# Substitutions in an antibody Fv against an AraC-type domain

The target is an AraC-type arabinose-binding/dimerisation domain-containing protein from Betaproteobacteria.

Target sequence: MSAVTFPEFKAAALARGYDEVIERSWQPLVALDTHTHPFSVEALVVQGEMWLTVDTQTRHLRPGDRFDLAHDVPHAERYGSEGATYWVARRNAAAAAS

Starting Fv, numbered sequentially along each chain: VH: QVQLQQSRAELARPGASVKMSCKASGYTFTIFSMQWVKQRPGQALEWIGYINPKNGRTKNNQKFKDKATLTADKSSSTAYMQLSSLTSDDSAVYYCARGQPSMDYWGQGTTLTVSS VL: DIVLTQSPAILSVTPGDSVSLSCRASQSVQDVLHWYQQRSHESPRLLITYAKYLDSGIPSRFSGNGSGTDFTLNINSVETEDFGMYFCQQSYLEPYTFGGGTKLEIK

In silico complex, binder last:
Amino acid sequence: MSAVTFPEFKAAALARGYDEVIERSWQPLVALDTHTHPFSVEALVVQGEMWLTVDTQTRHLRPGDRFDLAHDVPHAERYGSEGATYWVARRNAAAAAS
Amino acid sequence: QVQLQQSRAELARPGASVKMSCKASGYTFTIFSMQWVKQRPGQALEWIGYINPKNGRTKNNQKFKDKATLTADKSSSTAYMQLSSLTSDDSAVYYCARGQPSMDYWGQGTTLTVSS
Amino acid sequence: DIVLTQSPAILSVTPGDSVSLSCRASQSVQDVLHWYQQRSHESPRLLITYAKYLDSGIPSRFSGNGSGTDFTLNINSVETEDFGMYFCQQSYLEPYTFGGGTKLEIK
């Protein structure tokens, strides 16, 4: 079974019209209370685990799980005892609006 | 229009407590965290903490753990900060600011003067 | 605590000059670094979030870059309303911390 690599994830995301693709890591037990960002995201969890809350719905995400968020959608995040790493593709709402 | 209206300037004596307010309008109060920031003249800004007004959960800078108590009243869309055991080091401008991870709207500030 | 060191402390320029303000973190904050402007007698105003994303309504002469520990705020062709204090702030790791600021003043 072959795993997706970061270069492959990045190439696919750019082909779908995303502007920026990065690897994001969070320390163990970090909790990010409800926040927003001006870009939309599509992400793939590659290490550790996290919990993503949108509105009242919480998803437990583990390696291989994906998530997406539109720009300016309020969400909260909590990270497991080993932290987590995900690959995230971003598209800036301001660029899309112009 | 998002607006954060802070309460008027406070004059207090050492050892007292004060409670300042931050009334939010122009958005749904419970969606965004409310942050509190201290600024003494000629000094950097200091993060005090934030409150999630939906559930009342708070996070405080350890430096302010026993100094600042953060609360919120959903029915009036108002966040509060109480500062206890005041000393002259508490004389500063205090801001409330909306949101995370950055603070996209700021109140006008409340000046606290602690004098003997 | 993550220390943010801003340089220079004071930057004296003539309107029309282009400038770069530096913010260096004592450890990686990835890209969770934000820039604020504070004009005299005013509250801070968000300019840039996540190192490079302009807040709504901020003029395009402002831009930001960097990740990890080294960050830059650029102002292309400074205008008279740009004079004031500039602060960086990280929210990657609690406690959230601010830099000491750079004062942009007229030469």

All structures and binding outcomes here are computed predictions, with no measurements behind them.

## Trial 1: heavy Ile31Pro and Phe32Trp

With these CDR-H1 substitutions, binding would probably improve over the start, so both enter the working design. Heavy Ile31 lies against target Pro74, whereas proline rests on target Thr34 and hydrogen-bonds to it through the backbone. Heavy Phe32 reaches only target Thr36, while the larger tryptophan covers Thr34 and His35 too. Heavy Arg57 also gains a salt bridge to target Asp33, suggesting that the pair seats the heavy chain better.

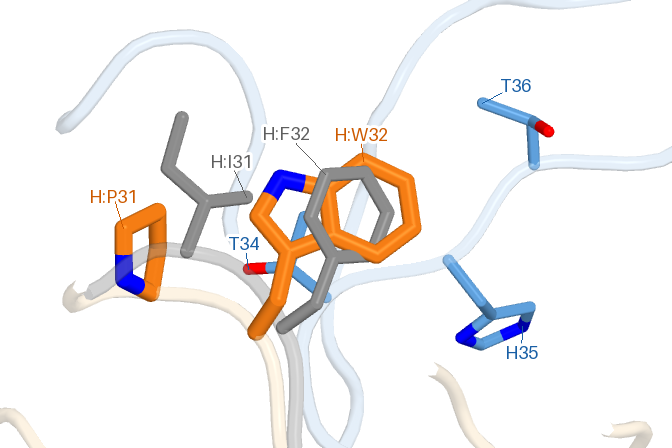
Heavy Ile31Pro and Phe32Trp by target Thr34, His35 and Thr36, with the old binder overlaid on the new pose, old side chains gray, new ones orange and target residues blue. These views use one predicted model apiece and draw its polar contacts as dashes; a bond that most other predictions lack is treated as absent in the text.

## Trial 2: heavy Gln100His and light Tyr92Met

This variant's predicted binding is better than the working design's, and both substitutions stay. In CDR-H3, histidine keeps glutamine's hydrogen bonds to the backbone of target Ala31 and Asp33 and adds packing against Asp33. In CDR-L3, methionine lies against target Trp26, as tyrosine does. The extra packing may help, though neither substitution is tested alone.

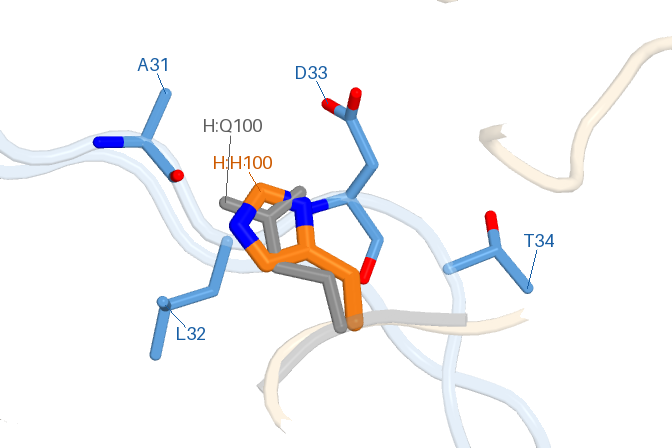
Heavy Gln100His beside target Ala31, Leu32, Asp33 and Thr34.

## Trial 3: heavy Arg57Asp and light Lys52Arg

This pair is likely a poorer binder than the working design and is dropped. Light Arg52 in CDR-L2 preserves lysine's salt bridge to target Glu20. Heavy Asp57 in CDR-H2 loses arginine's bridge to target Asp33, which probably outweighs removing a positive charge near target Arg78.

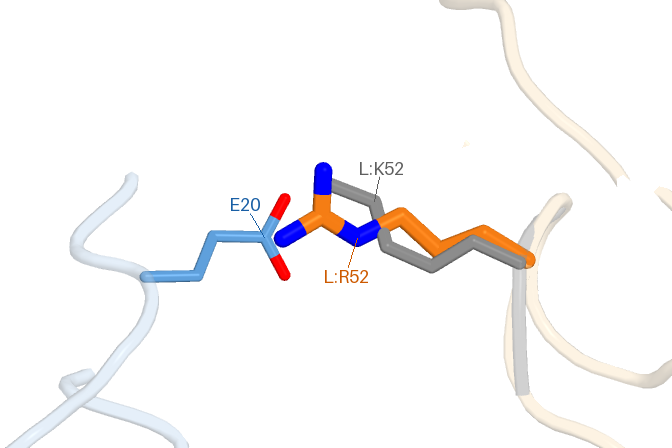
Light Lys52Arg beside target Glu20.

## Trial 4: heavy Pro31Asn and light Tyr53Phe

Here predicted binding is much lower, and neither substitution stays. Light Phe53 in CDR-L2 still contacts target Pro38, Phe39, Arg90 and Asn92, but lacks the hydroxyl that bonds to Glu20. Heavy Asn31 keeps the backbone hydrogen bond to target Thr34 without proline's packing. The heavy Arg57 salt bridge also goes, so several losses may add up.

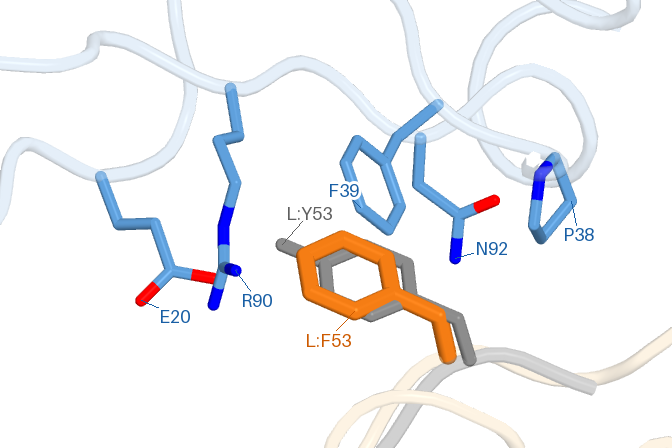
Light Tyr53Phe among target Glu20, Pro38, Phe39, Arg90 and Asn92.

## Trial 5: heavy Trp32Thr and light Lys52Thr

These substitutions sharply decrease predicted affinity and are discarded. Heavy Trp32 covers target Thr34 and His35, and light Lys52 pairs with target Glu20, but neither threonine holds a lasting contact. Both are probably too short, and heavy Pro31 loses its hold on target Thr34 as well.

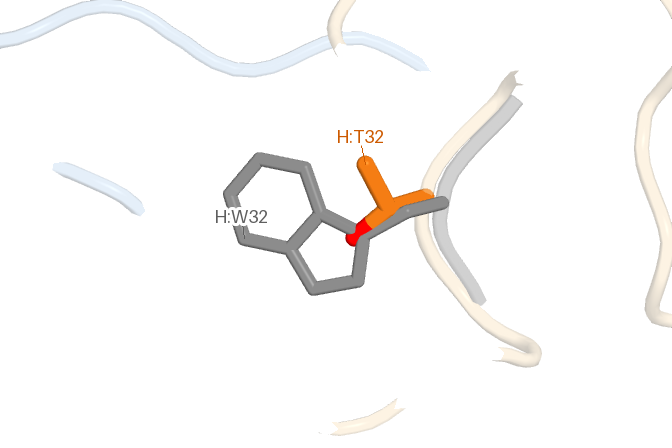
Heavy Trp32Thr, with the old binder overlaid on the new pose and no target residue close enough to draw.

## Trial 6: heavy Arg57Phe and light Tyr53Arg

Predicted affinity falls far below the working design's, so the pair is rejected. The variant cannot be placed reliably on the target, leaving only the old contacts to reason from. Heavy Phe57 cannot form a salt bridge with target Asp33, and light Arg53 would replace an aromatic ring with a positive charge beside target Arg90.

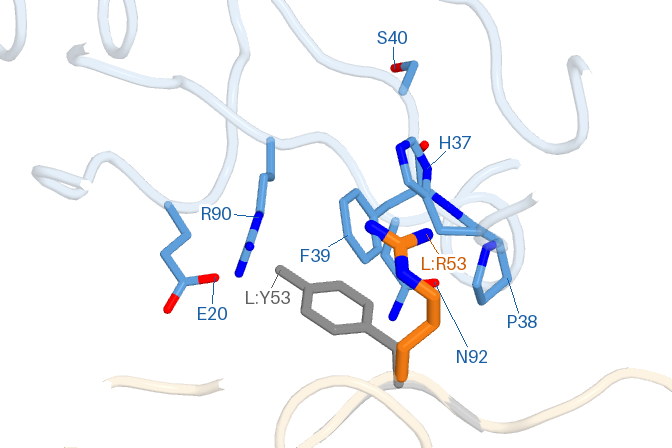
Light Tyr53Arg overlaid on the earlier pose, near target Glu20, Phe39 and Arg90.

## Trial 7: heavy Pro31Ile and Arg57Lys

With these two, binding would probably be severely compromised, and the working design stands. Heavy Ile31 leaves target Thr34 for Pro74, and heavy Trp32 shifts from target Thr34 and His35 to Thr36 and Pro74. Heavy Lys57 keeps the charge but not the bridge to target Asp33, perhaps because it lacks arginine's reach and broad hydrogen-bonding tip.

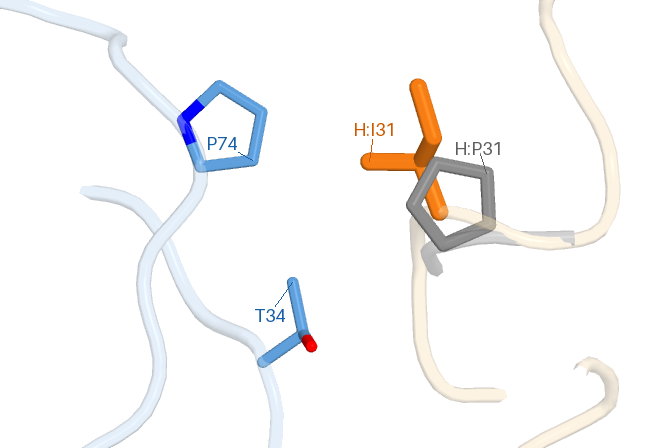
Heavy Pro31Ile near target Thr34 and Pro74, with the old binder overlaid on the new pose.

## Trial 8: light Gln30Leu and Ser91Glu

This variant's computed binding is far worse, and it is set aside with no trustworthy pose. Light Gln30 in CDR-L1 hydrogen-bonds to target Arg24 and the Ser25 backbone, which a leucine side chain cannot do. Light Ser91 only grazes target Trp26, and glutamate might bury an unpaired charge there.

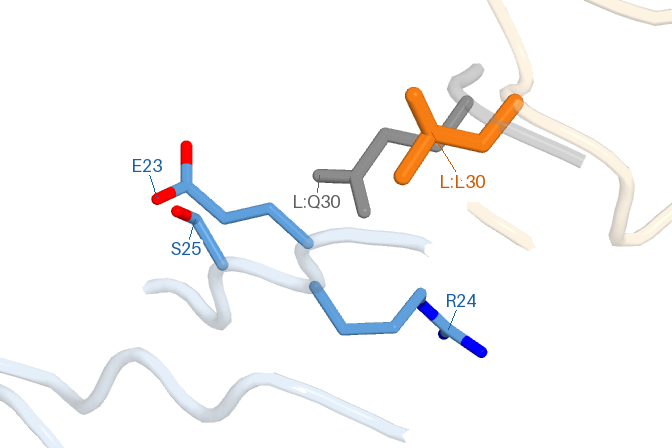
Light Gln30Leu beside target Glu23, Arg24 and Ser25.

## Trial 9: light Tyr53Trp and Ser91Leu

This pair is likely a better binder and becomes the working design. Like tyrosine, light Trp53 hydrogen-bonds to target Glu20, presumably through its ring NH. It gives up target Pro38, keeps Phe39, Arg90 and Asn92, and adds packing on Glu20 and Arg91. Heavy His100 also gains backbone-to-backbone bonds with target Asp33 and Thr34. Light Leu91, like serine, just brushes target Trp26, so tryptophan is the more plausible contributor, though it is not isolated.

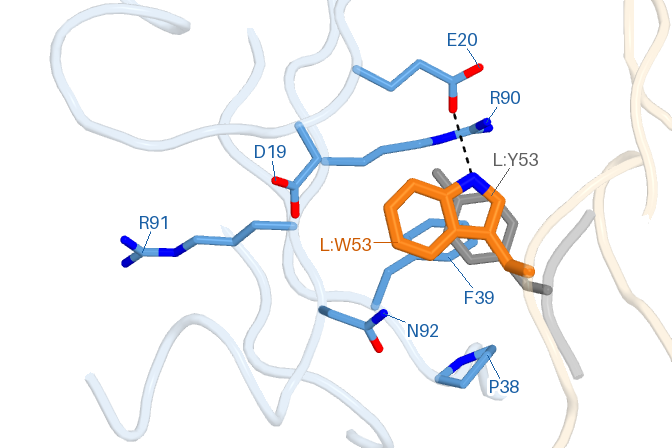
Light Tyr53Trp among target Glu20, Phe39, Arg90, Arg91 and Asn92.

## Trial 10: light Lys52Asn and Tyr96Trp

Predicted binding is lower for this pair, which is not kept. Light Lys52, which now only packs against target Glu20, gives way to a neutral hydrogen bond from asparagine. Light Trp96 loses tyrosine's faint contact with target Leu32, and heavy His100 loses its backbone bond to target Thr34. These small changes leave the cause unclear.

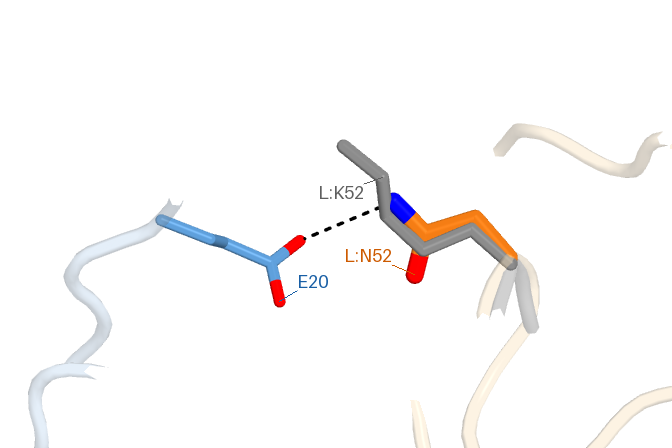
Light Lys52Asn beside target Glu20.

## Trial 11: heavy Ser33Gln and light Asp31Tyr

These substitutions greatly reduce predicted affinity, give no dependable pose and are dropped. Light Asp31 in CDR-L1 forms salt bridges with target Arg24 and Arg90, which tyrosine cannot replace. Heavy Ser33 hydrogen-bonds to target Asp33 at close range, where glutamine may be too long.

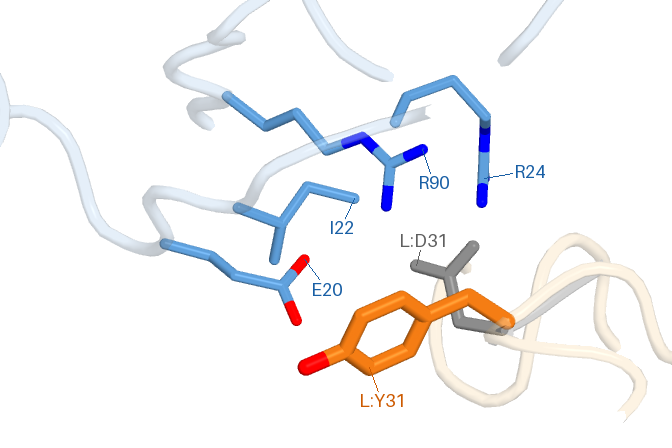
Light Asp31Tyr overlaid on the earlier pose, near target Glu20, Ile22, Arg24 and Arg90.

## Trial 12: heavy Trp32His and light Tyr50His

Modelled affinity is greatly decreased, so the working design is unchanged. Light His50 in CDR-L2 keeps tyrosine's contact with target Phe39 and adds Arg90. Heavy His32 only skims target Thr34, where tryptophan spans Thr34, His35 and Pro74. That lost surface is the more visible explanation.

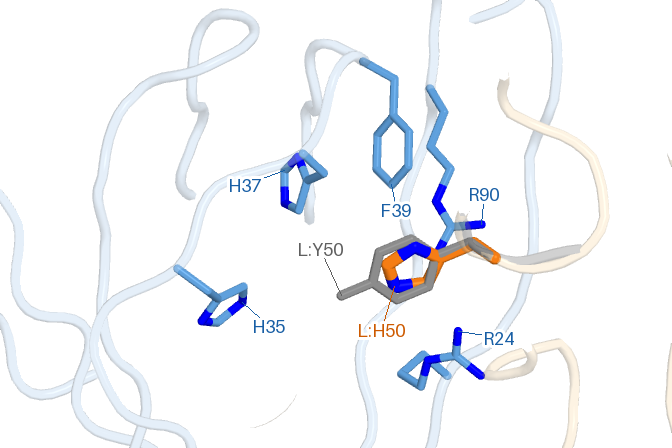
Light Tyr50His near target Arg24, His35, His37, Phe39 and Arg90.

## Trial 13: heavy Pro31Ile and Ser33Gly

Binding would probably weaken with this pair, so it is left out. This time heavy Ile31 packs and hydrogen-bonds with target Thr34, which proline now scarcely touches, so that contact does not require proline. Heavy Gly33 lacks serine's hydrogen bond to target Asp33, and the heavy Arg57 bridge also disappears. A looser grip on that aspartate may explain the decline.

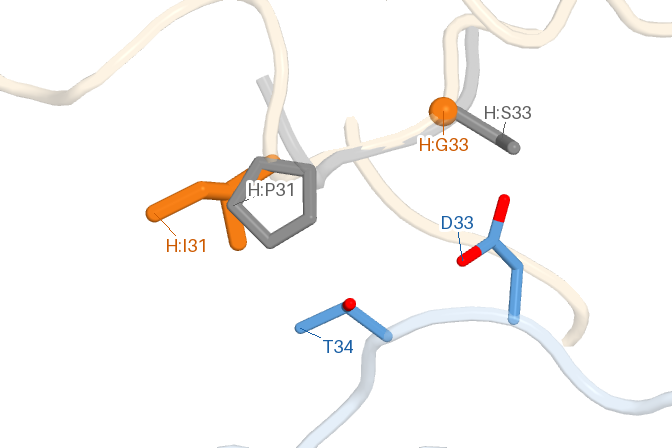
Heavy Pro31Ile and Ser33Gly beside target Asp33 and Thr34.

## Trial 14: heavy Tyr50Val and Pro101Ala

The variant is predicted to bind far worse and is not adopted. Heavy Val50 in CDR-H2 loses tyrosine's marginal contact with target Asp33. Heavy Ala101 keeps proline's contact with target His35 but not Leu32. The heavy Arg57 bridge and heavy His100's backbone bonds to target Asp33 and Thr34 also go, suggesting that one or both original residues support their neighbours.

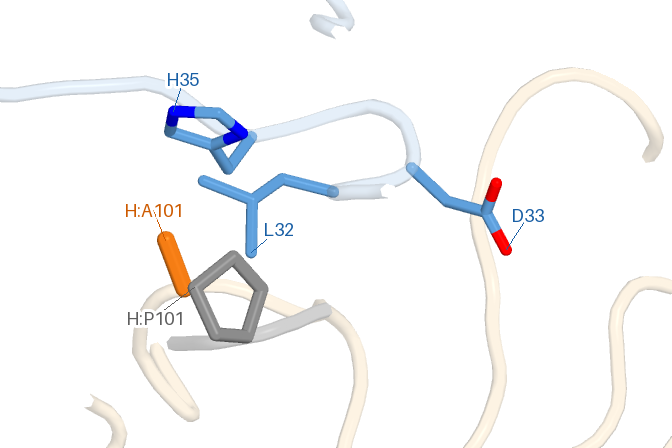
Heavy Pro101Ala beside target Leu32, Asp33 and His35.

## Trial 15: light Asp31Asn and Tyr96Glu

This pair is likely a much poorer binder and is discarded. Light Asn31 retains aspartate's shape but trades salt bridges with target Arg24 and Arg90 for a hydrogen bond to Arg24. The negative charge seems valuable despite nearby target Glu20. Light Glu96 loses tyrosine's slight contact with target Leu32 and may share the blame.

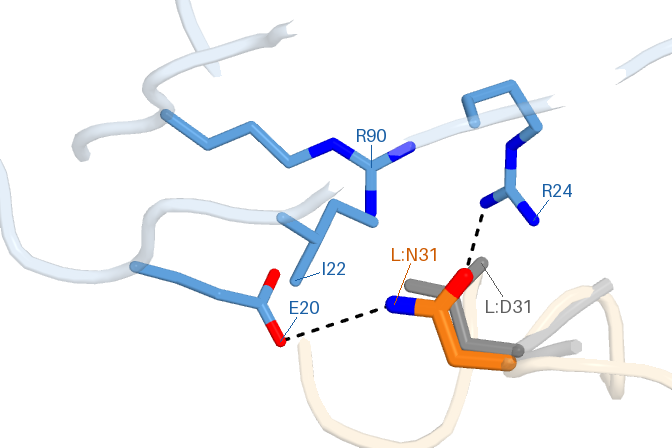
Light Asp31Asn near target Glu20, Ile22, Arg24 and Arg90.

## Trial 16: heavy Tyr50Lys and light Thr49Ile

Predicted binding is lower, and neither substitution is carried forward. In the framework, light Ile49 packs against target His37, Pro38 and Phe39, improving on threonine's glancing contact. Heavy Lys50 forms a salt bridge with target Asp33, which tyrosine hardly touches. However, heavy Arg57 loses its own bridge and heavy His100 its backbone bonds to target Asp33 and Thr34, so the new contacts seem to displace better ones.

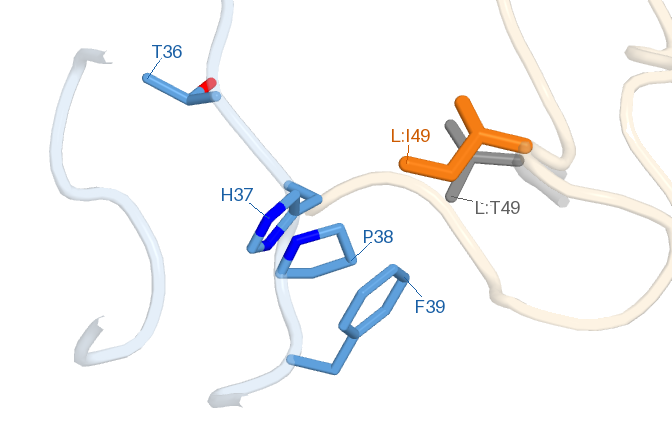
Light Thr49Ile beside target Thr36, His37, Pro38 and Phe39.

## The final design

The best design comes from trial 9 and carries heavy Ile31Pro, Phe32Trp and Gln100His with light Tyr53Trp, Ser91Leu and Tyr92Met. It is predicted to bind far better than the start, with a confidently modelled interface.

Final sequence: VH: QVQLQQSRAELARPGASVKMSCKASGYTFTPWSMQWVKQRPGQALEWIGYINPKNGRTKNNQKFKDKATLTADKSSSTAYMQLSSLTSDDSAVYYCARGHPSMDYWGQGTTLTVSS VL: DIVLTQSPAILSVTPGDSVSLSCRASQSVQDVLHWYQQRSHESPRLLITYAKWLDSGIPSRFSGNGSGTDFTLNINSVETEDFGMYFCQQLMLEPYTFGGGTKLEIK

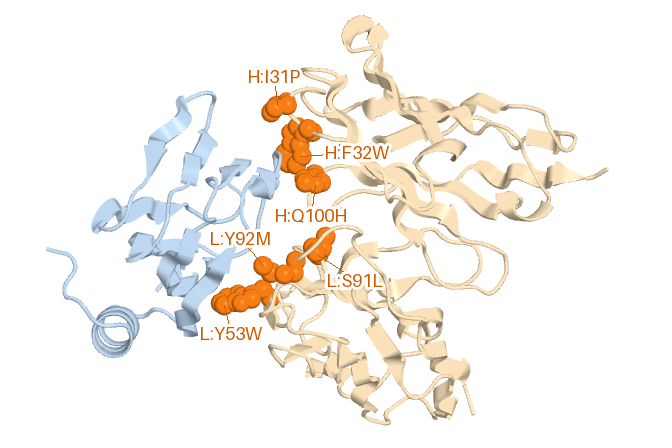
The final complex, with the target pale blue, the binder pale orange and side chains that differ from the start as orange spheres.

## What this target wants from a binder

Since every trial pairs substitutions, single-position preferences are inferences. Along the target's Leu32 to His35 loop, the predictions favor a broad aromatic at heavy 32, histidine at heavy 100, and proline at heavy 31 and 101. Target Asp33 is best served by a small hydrogen-bond donor at heavy 33, with heavy Asn52 and Arg57 alongside.

On the light chain, the predictions favor a negative charge at 31 for target Arg24 and Arg90, and a polar glutamine at 30. Light 53 suits a large aromatic that can also donate a hydrogen bond to target Glu20, with lysine beside it at 52. Light Tyr50 covers target Phe39, while light Val32 and Met92 supply nonpolar contact with target Trp26.

The predictions argue against shrinking heavy Trp32, neutralizing light Asp31, removing the ring or donor at light 53, and adding contacts that disrupt the network around target Asp33.